# Side-chain replacements in a nanobody against a DUF3173 protein

A glutamate stood out at this binding site, a negative charge set on a helix between a leucine and an isoleucine. It belonged to the target, a DUF3173 domain-containing protein from Bacillota, and the binder facing it was a nanobody (VHH). Every structure and binding outcome described here was computed, not measured.

Target sequence: MGTTICKDDLIKIGYKKYQAVNLIREAKAIMVQKGCPYYNNKRLGRVPRDVVESILGVSLSEEAGGASQ

Starting nanobody: QVQLQESGGGLVQAGGSLRLSCAASGRTSSINGMGWFRQAPGKEREFVAAILWSLDVTYDADSVKGRFAISRDNAKNTVYLQMNSLKPEDTAVYYCAAARSGFGLWFEESYDYWGQGTQVTVSS

This is the structural model for those sequences.
Amino acid sequence: MGTTICKDDLIKIGYKKYQAVNLIREAKAIMVQKGCPYYNNKRLGRVPRDVVESILGVSLSEEAGGASQ
Amino acid sequence: QVQLQESGGGLVQAGGSLRLSCAASGRTSSINGMGWFRQAPGKEREFVAAILWSLDVTYDADSVKGRFAISRDNAKNTVYLQMNSLKPEDTAVYYCAAARSGFGLWFEESYDYWGQGTQVTVSS
């Protein structure tokens, strides 16, 4: 898994589709808040993996796909 | 295990301000989010504000946006809720909560630990 991540990557790890979509949306909103307006784009599906890992508090290379509701 | 203690609640006139505090103790290194919820009599508990610890990002409910601000003091393992321009409809018990995951901090089910609540009463 590269330096970016999309919803399909998260689904492969074991997240439900709704959870994956919302996690990407949350990461994009964070990037915009941090001064990266590039991420204010509905068609953009990839976000930095480290931002997603920071939201979750885990490394995704070690995560088997335990998602909470 | 994490223990949360709220303080700063009380009676205030409409238009006034209060600052709520929530001190976390115990195994706080596992916490990646902290937030405030409130429950008015006869209503469901609702999200107020949260902070994502790892990225220092804040979230506000639309009903308090521009009037309330969440902040943190890392040295004291404490979060604050600055409540300005208070209205009678802000009257509620305010609960502090802490979560190990920073995902979906506006949902109650995301939180692992809860405080006992502090009463805020806004008179007209």
């Amino acid at each position: 898994m590269g330096t970016t991540i999309c919803k399909d990557d998260l689904i492969k790890i074991g997240y439900k589709k709704y959870q994956a979509v919302n996690l990407i949306r949350e990461a994009k909103a964070i990037m915009v808040q941090k001064g990266c307006p590039y991420y204010n784009n509905k068609r953009l599906g990839r976000v930095p993996r480290d931002v997603v890992e920071s939201i979750l508090g885990v490394s995704l290379s070690e995560e088997a796909g335990g998602a909470s509701q | 295990q994490v223990q949360l203690q709220e303080s700063g609640g009380g009676l205030v006139q409409a238009g006034g301000s209060l600052r709520l505090s929530c001190a976390a103790s115990g195994r706080t290194s596992s916490i990646n989010g902290m937030g405030w919820f409130r429950q008015a009599p006869g209503k469901e508990r609702e999200f107020v504000a949260a902070i994502l610890w790892s990225l220092d990002v804040t979230y506000d409910a639309d009903s308090v946006k521009g009037r309330f601000a969440i902040s943190r003091d890392n040295a004291k393992n404490t979060v604050y809720l600055q409540m300005n321009s208070l209205k009678p409809e802000d009257t509620a018990v305010y609960y502090c909560a802490a979560a190990r995951s920073g995902f979906g901090l506006w949902f109650e089910e995301s939180y692992d630990y809860w405080g006992q609540g502090t009463q805020v009463t806004v008179s007209s």

Numbering runs sequentially along each chain and follows no antibody scheme. The nanobody's three binding loops, CDR1, CDR2 and CDR3, met two helical stretches of the target, one around that glutamate, Glu26, and one around Ile55. Each step was compared with the baseline, the best design up to that point.

## Step 1: Aspartate in place of Asn32

The binder's Asn32, in CDR1, hydrogen-bonded to the backbone of target Ser54 and Ile55. With aspartate there, predicted binding was greatly reduced, and the starting design remained the baseline.

The variant could not be placed reliably on the target. Asparagine can donate hydrogen bonds to backbone carbonyl oxygens, whereas charged aspartate has nearly the same shape but only accepts them. Losing the donor was the likely cause.

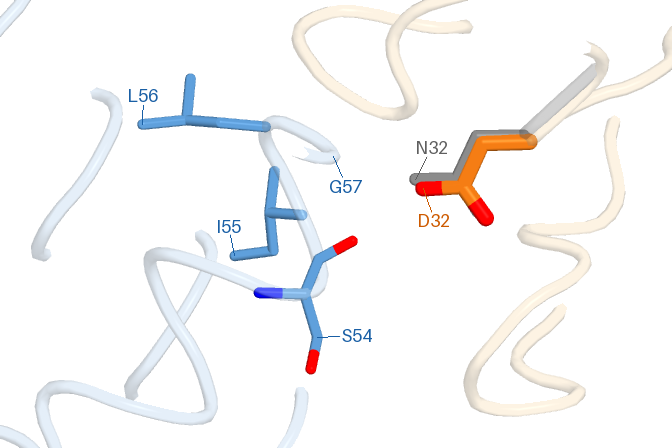
Aspartate (orange) in place of Asn32 (gray), overlaid on the earlier pose beside target Ser54 and Ile55 (blue). Each close-up shows one of several predicted models, with close polar atoms joined by dashes; some don't hold up in repeat predictions, and the text doesn't count them.

## Step 2: Aspartate in place of Leu55

In CDR2, aspartate replaced Leu55, which rested against target Ile30 and Ser54 and hydrogen-bonded through its backbone to target Lys34. Predicted binding was sharply reduced, and the replacement was dropped.

No dependable binding arrangement emerged. Pressing a charged group against a partly nonpolar surface strips away its water, a cost that aspartate probably could not recover here.

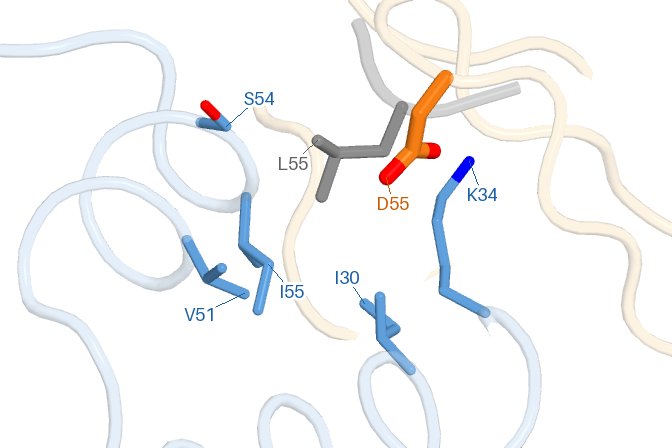
Aspartate in place of Leu55, overlaid on the earlier pose near target Ile30, Lys34 and Ser54.

## Step 3: Asparagine in place of Ser101

Ser101, in CDR3, only grazed target Ile55 and Leu56. Putting asparagine there reduced predicted binding, so serine stayed.

The larger side chain did settle against target Leu56, so the contacts did not explain the loss. An added contact does not necessarily make a better design.

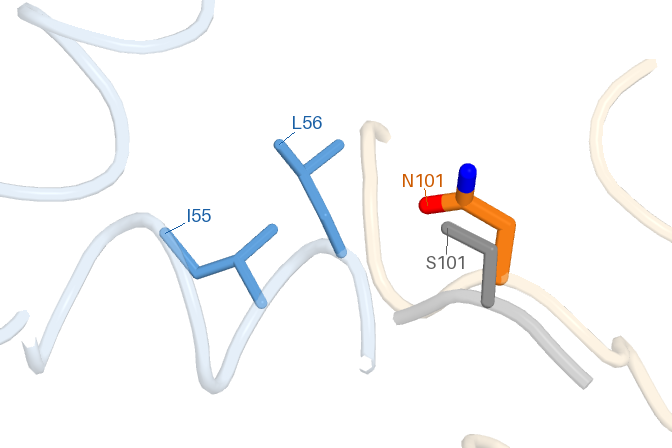
Asparagine in place of Ser101, with target Ile55 and Leu56.

## Step 4: Isoleucine in place of Leu52

Leu52 of CDR2, which lay against target Ile55, was exchanged for its isomer isoleucine. Predicted binding improved, and this design became the baseline.

Ile52 itself only brushed target Glu26, Ile30 and Ser54, but the binder's Leu55 gained contact with target Ile55. Isoleucine branches closer to the backbone than leucine does, and it may have helped by adjusting how the loop sat.

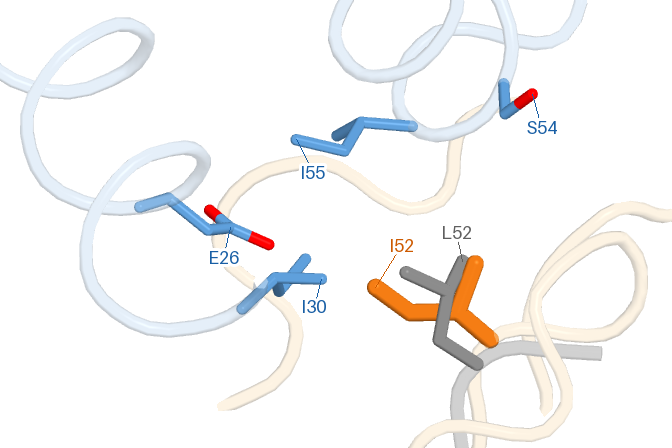
Isoleucine in place of Leu52, with target Glu26, Ile30, Ser54 and Ile55.

## Step 5: Tryptophan in place of Phe103

The ring of Phe103, in CDR3, lay across target Gln19, Asn22 and Leu23. Tryptophan in its place greatly reduced predicted binding and was not kept.

The modelled complex was too uncertain to assign contacts. Tryptophan is also aromatic, but its fused rings may have been too bulky for the space along this helix.

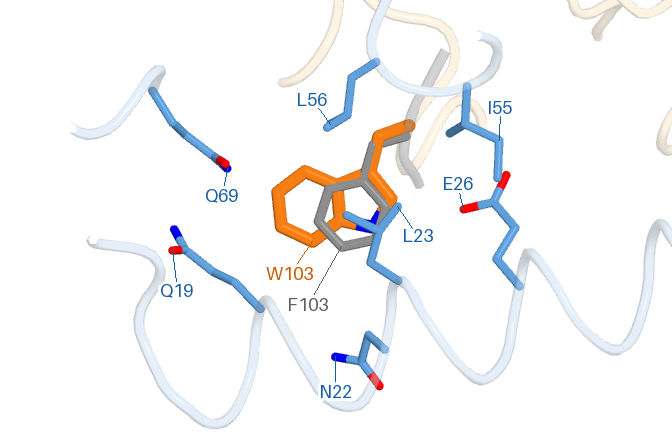
Tryptophan in place of Phe103, with target residues including Gln19, Asn22 and Leu23.

## Step 6: Aspartate in place of Tyr59

Aspartate was tried in place of CDR2's Tyr59, a hydrogen-bond partner of target Glu26. The result was reduced predicted binding, and the baseline held.

Asp59 made no consistent contact with the target. It was probably too short to fill the tyrosine's space, and its negative charge would be unwelcome near a glutamate.

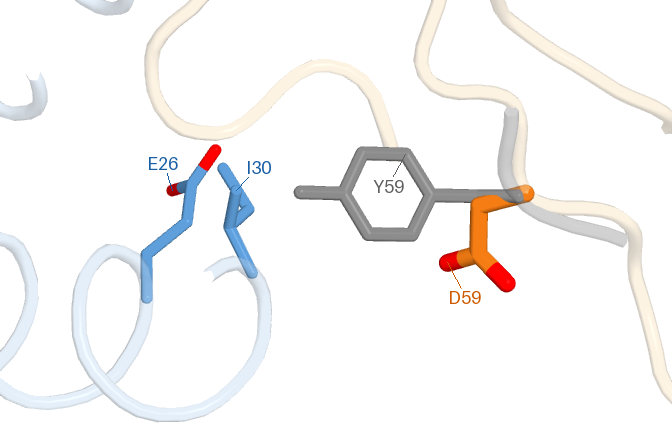
Aspartate in place of Tyr59, with target Glu26 and Ile30.

## Step 7: Asparagine in place of Val57 and isoleucine in place of Gly102

Asparagine replaced CDR2's Val57, which touched target Ile30, while isoleucine replaced CDR3's Gly102, which shared a backbone-to-backbone hydrogen bond with target Ile55. Together they reduced predicted binding severely, and neither was retained.

The nanobody found no convincing position on the target. Asparagine may have spoiled a nonpolar contact, or isoleucine may have crowded a close approach of the two backbones. The paired change could not separate these possibilities.

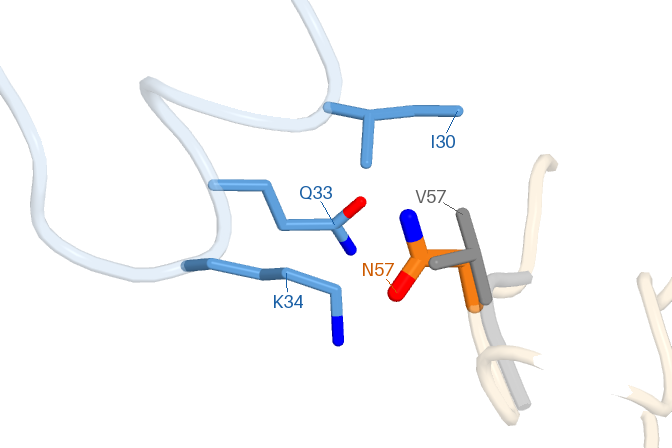
Asparagine in place of Val57, overlaid on the earlier pose near target Ile30, Gln33 and Lys34.

## Step 8: Isoleucine in place of Phe103

Isoleucine took the place of Phe103, the CDR3 residue covering target Gln19, Asn22 and Leu23. Predicted binding was reduced by a wide margin, so phenylalanine remained.

No trustworthy set of contacts resulted. Hydrophobicity alone was apparently not enough, perhaps because a short, branched side chain could not span the surface that the flat ring covered.

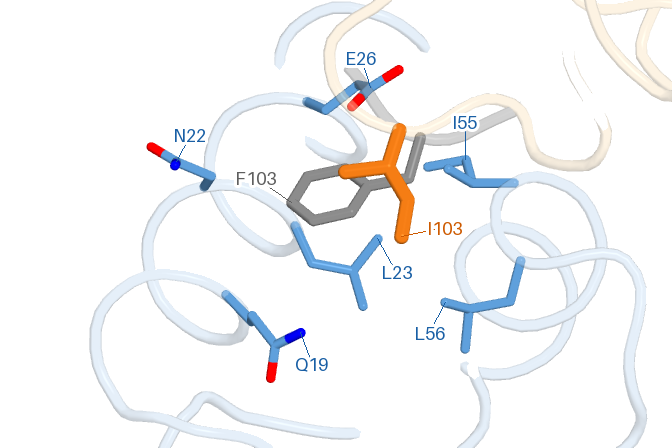
Isoleucine in place of Phe103, near target Gln19, Asn22 and Leu23.

## Step 9: Valine in place of Gly102 and tyrosine in place of Trp106

Both replacements fell in CDR3: valine for Gly102, whose backbone bonded to that of target Ile55, and tyrosine for Trp106, which leaned on target Glu26. Predicted binding was greatly reduced, and the pair was discarded.

The variant's placement was unreliable. As in step 7, a branched residue had replaced Gly102, which suggested that this position had little room. Neither step changed the glycine alone, however, and the smaller ring at position 106 could also have mattered.

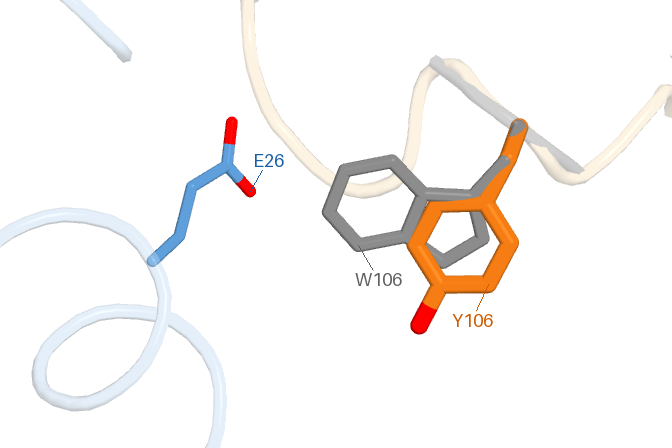
Tyrosine in place of Trp106, overlaid on the earlier pose beside target Glu26.

## Step 10: Asparagine in place of Leu55

In the current baseline, CDR2's Leu55 sat against target Ser54 and Ile55. Replacing it with asparagine brought a large reduction in predicted binding, and leucine was kept.

The prediction gave no clear docking position. Asparagine is neutral, so charge was probably not the whole problem with aspartate in step 2. Both replacements removed leucine's nonpolar surface.

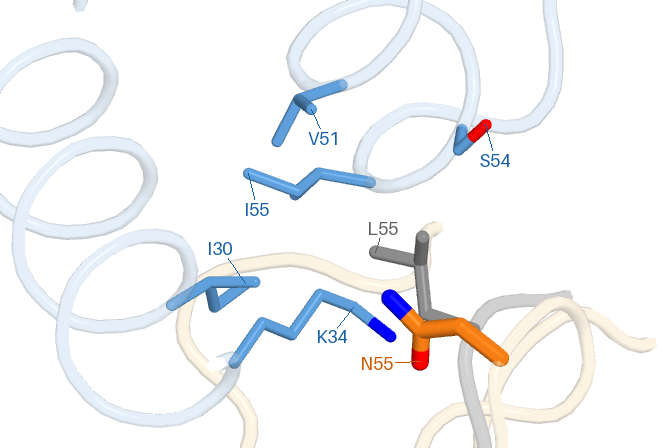
Asparagine in place of Leu55, overlaid on the earlier pose near target Lys34, Ser54 and Ile55.

## Step 11: Leucine in place of Trp53 and glutamine in place of Ser54

Within CDR2, leucine replaced Trp53, which had no lasting target contact. Glutamine replaced the binder's Ser54, which touched the target's own Ser54 and hydrogen-bonded to its backbone. Predicted binding improved, and both replacements entered the baseline.

Leu53 likewise made no regular contact, and Gln54 stayed against target Ser54 without the hydrogen bond. Meanwhile, the binder's Asn32 gained contact with target Gly57. A small resettling of the loops might have been responsible, but neither replacement could be credited alone.

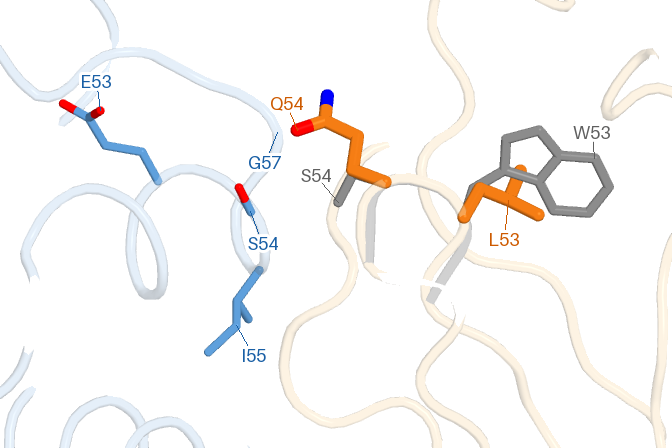
Leucine in place of Trp53 and glutamine in place of binder Ser54, with target Glu53, Ser54, Ile55 and Gly57.

## Step 12: Histidine in place of Tyr59

Histidine was substituted for Tyr59, the CDR2 residue hydrogen-bonded to target Glu26. This strongly reduced predicted binding and left the baseline as it was.

His59 still formed a hydrogen bond to that glutamate, so the contacts offered no explanation. Tyrosine's longer reach or larger ring may have mattered beyond the bond itself.

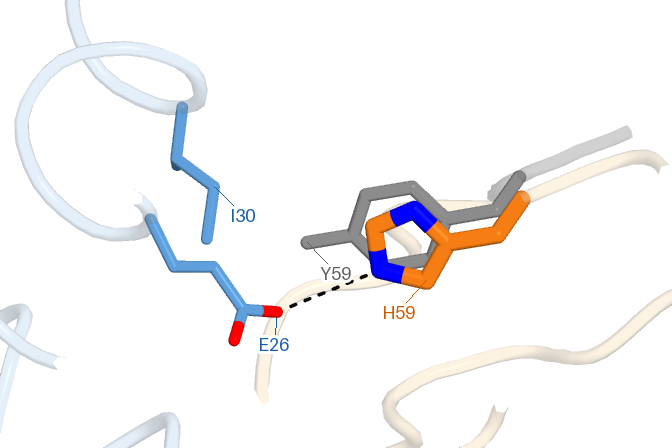
Histidine in place of Tyr59, with target Glu26 and Ile30.

## Step 13: Histidine in place of Tyr59 and arginine in place of Ser101

Histidine in place of Tyr59, the partner of target Glu26, was combined with arginine in place of CDR3's Ser101, which lightly touched target Ile55 and Leu56. Predicted binding was again greatly reduced, and both were set aside.

This time no credible complex was modelled. Histidine alone had already caused a large loss, so arginine evidently provided no rescue, though its own effect remained unknown.

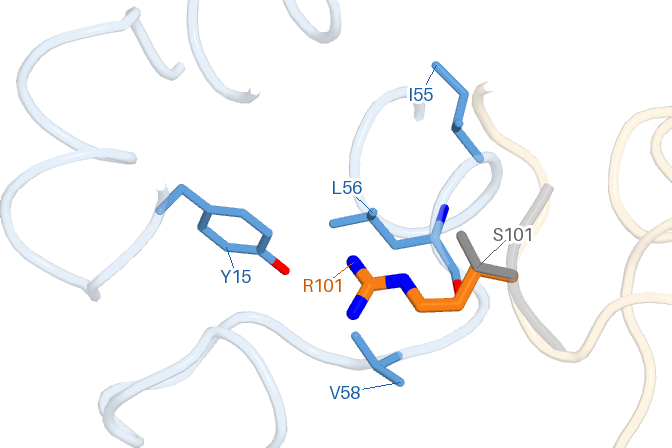
Arginine in place of Ser101, overlaid on the earlier pose near target Tyr15, Ile55, Leu56 and Val58.

## Step 14: Glutamine in place of Gly104

Gly104, in CDR3, hydrogen-bonded through its backbone to target Glu26. With glutamine at this position, predicted binding improved, and the replacement was carried forward.

The backbone bond survived, and the binder's neighbouring Phe103 gained contact with target Ile55. Glycine is unusually flexible, so a side chain here may have steadied the loop in a shape that seated the ring better.

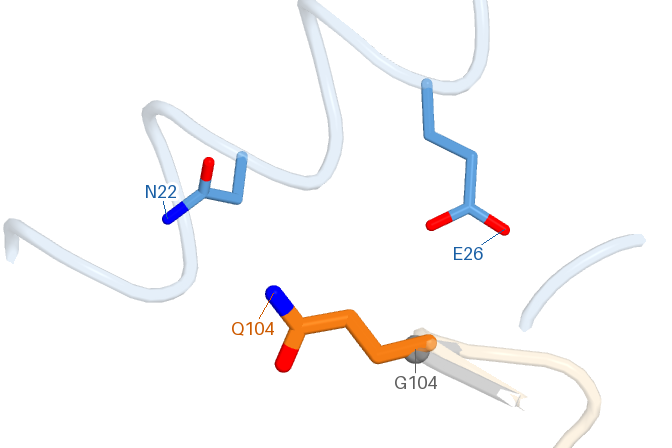
Glutamine in place of Gly104, with target Asn22 and Glu26.

## Step 15: Glutamine in place of Val57

Glutamine replaced Val57, the CDR2 residue resting on target Ile30. Predicted binding was essentially unchanged, and the baseline kept its valine.

Gln57 maintained that contact and added a hydrogen bond to target Gln33. However, the bonds from binder Leu55 to target Lys34 and from binder Tyr59 to target Glu26 disappeared. The gain and the losses plausibly cancelled.

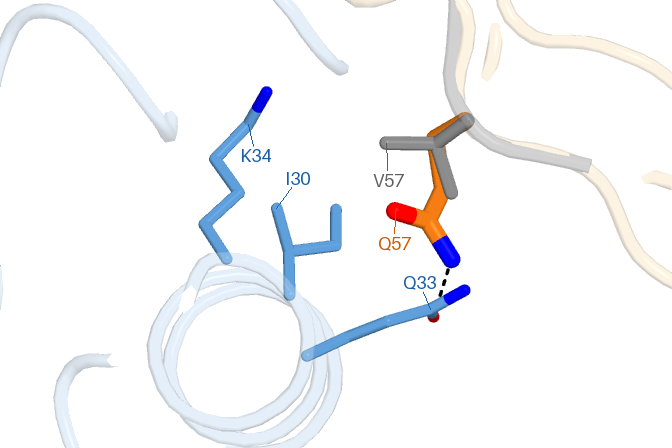
Glutamine in place of Val57, with target Ile30, Gln33 and Lys34.

## Step 16: Glycine in place of Leu55

Glycine removed the side chain of CDR2's Leu55, a residue that contacted target Ser54 and Ile55 and bonded through its backbone to target Lys34. Predicted binding was heavily reduced, and the change was abandoned.

The variant had no well-defined position on the target. As with aspartate and asparagine, lost nonpolar packing was the likely cause, perhaps compounded by a looser loop.

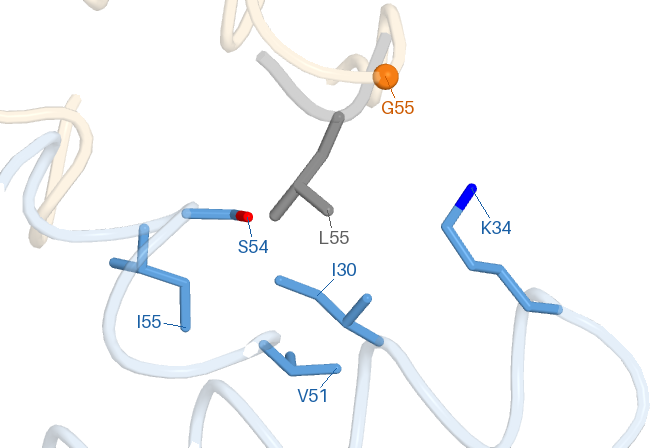
Glycine in place of Leu55, overlaid on the earlier pose near target Lys34, Ser54 and Ile55.

## Step 17: Methionine in place of Phe103

By now, CDR3's Phe103 touched target Ile55 as well as Gln19, Asn22 and Leu23. Methionine in its place reduced predicted binding and was not adopted.

Met103 kept the contacts with target Gln19, Asn22 and Leu23 but missed Ile55, while the binder's Gln104 came to rest on target Asn22. The loss was milder than those from tryptophan and isoleucine, although they had faced an earlier baseline. A flexible nonpolar chain could probably imitate the ring in part.

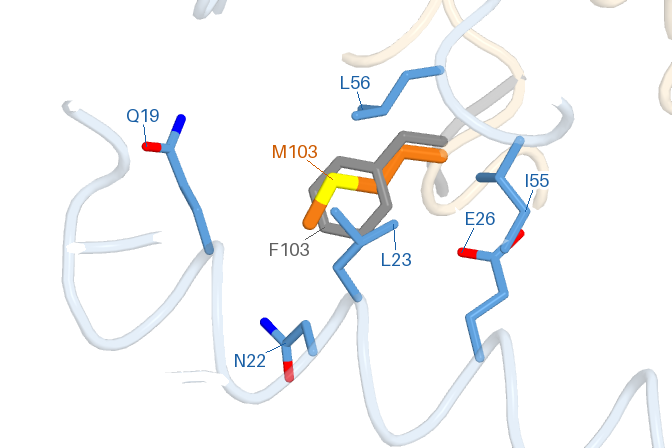
Methionine in place of Phe103, near target Gln19, Asn22, Leu23 and Ile55.

## The design with Ile52, Leu53, Gln54 and Gln104

The best design overall came from step 14, and its predicted binding was greatly improved over the start. It carried isoleucine in place of Leu52, leucine in place of Trp53, and glutamine in place of both Ser54 and Gly104. Its interface was modelled with confidence, and in that model Ile52 lay against target Ile55.

Final nanobody: QVQLQESGGGLVQAGGSLRLSCAASGRTSSINGMGWFRQAPGKEREFVAAIILQLDVTYDADSVKGRFAISRDNAKNTVYLQMNSLKPEDTAVYYCAAARSGFQLWFEESYDYWGQGTQVTVSS

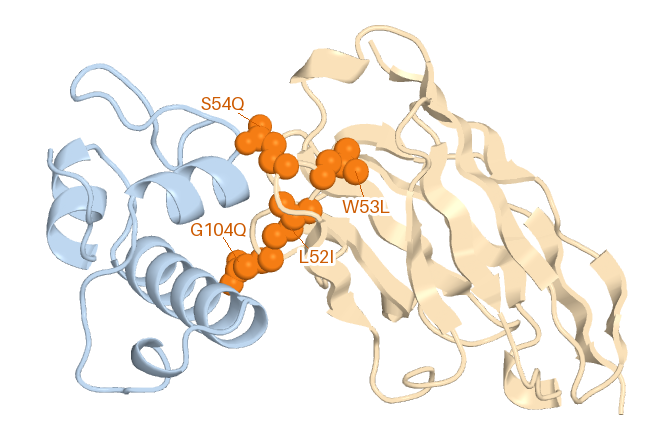
The whole final complex, with the target pale blue, the binder pale orange and the side chains that differ from the start as orange spheres.

## What this target wants from a binder

The predictions favored closely fitted nonpolar side chains around target Ile55, supplied by the binder's Ile52, Leu55 and Phe103. At binder position 55, leucine was far preferable to aspartate, asparagine or glycine. At position 103, which also covered target Gln19, Asn22 and Leu23, phenylalanine did better than larger, branched or flexible substitutes. Position 57, over target Ile30, accepted either valine or glutamine.

Among the polar contacts, the predictions favored a hydrogen-bond donor, asparagine, at binder position 32, facing the backbone of target Ser54 and Ile55. Target Glu26 was best served by the binder's Tyr59, together with the backbone of Gln104 and the ring of Trp106. Keeping Gly102 and Trp106 looked prudent, although they were changed only alongside other replacements.

The predictions argued against aspartate at binder positions 32, 55 and 59, histidine at 59 and asparagine at 101. They favored preserving the main contact residues and varying their neighbours, since each gain in predicted binding came with a new contact made by a residue that had not itself been replaced.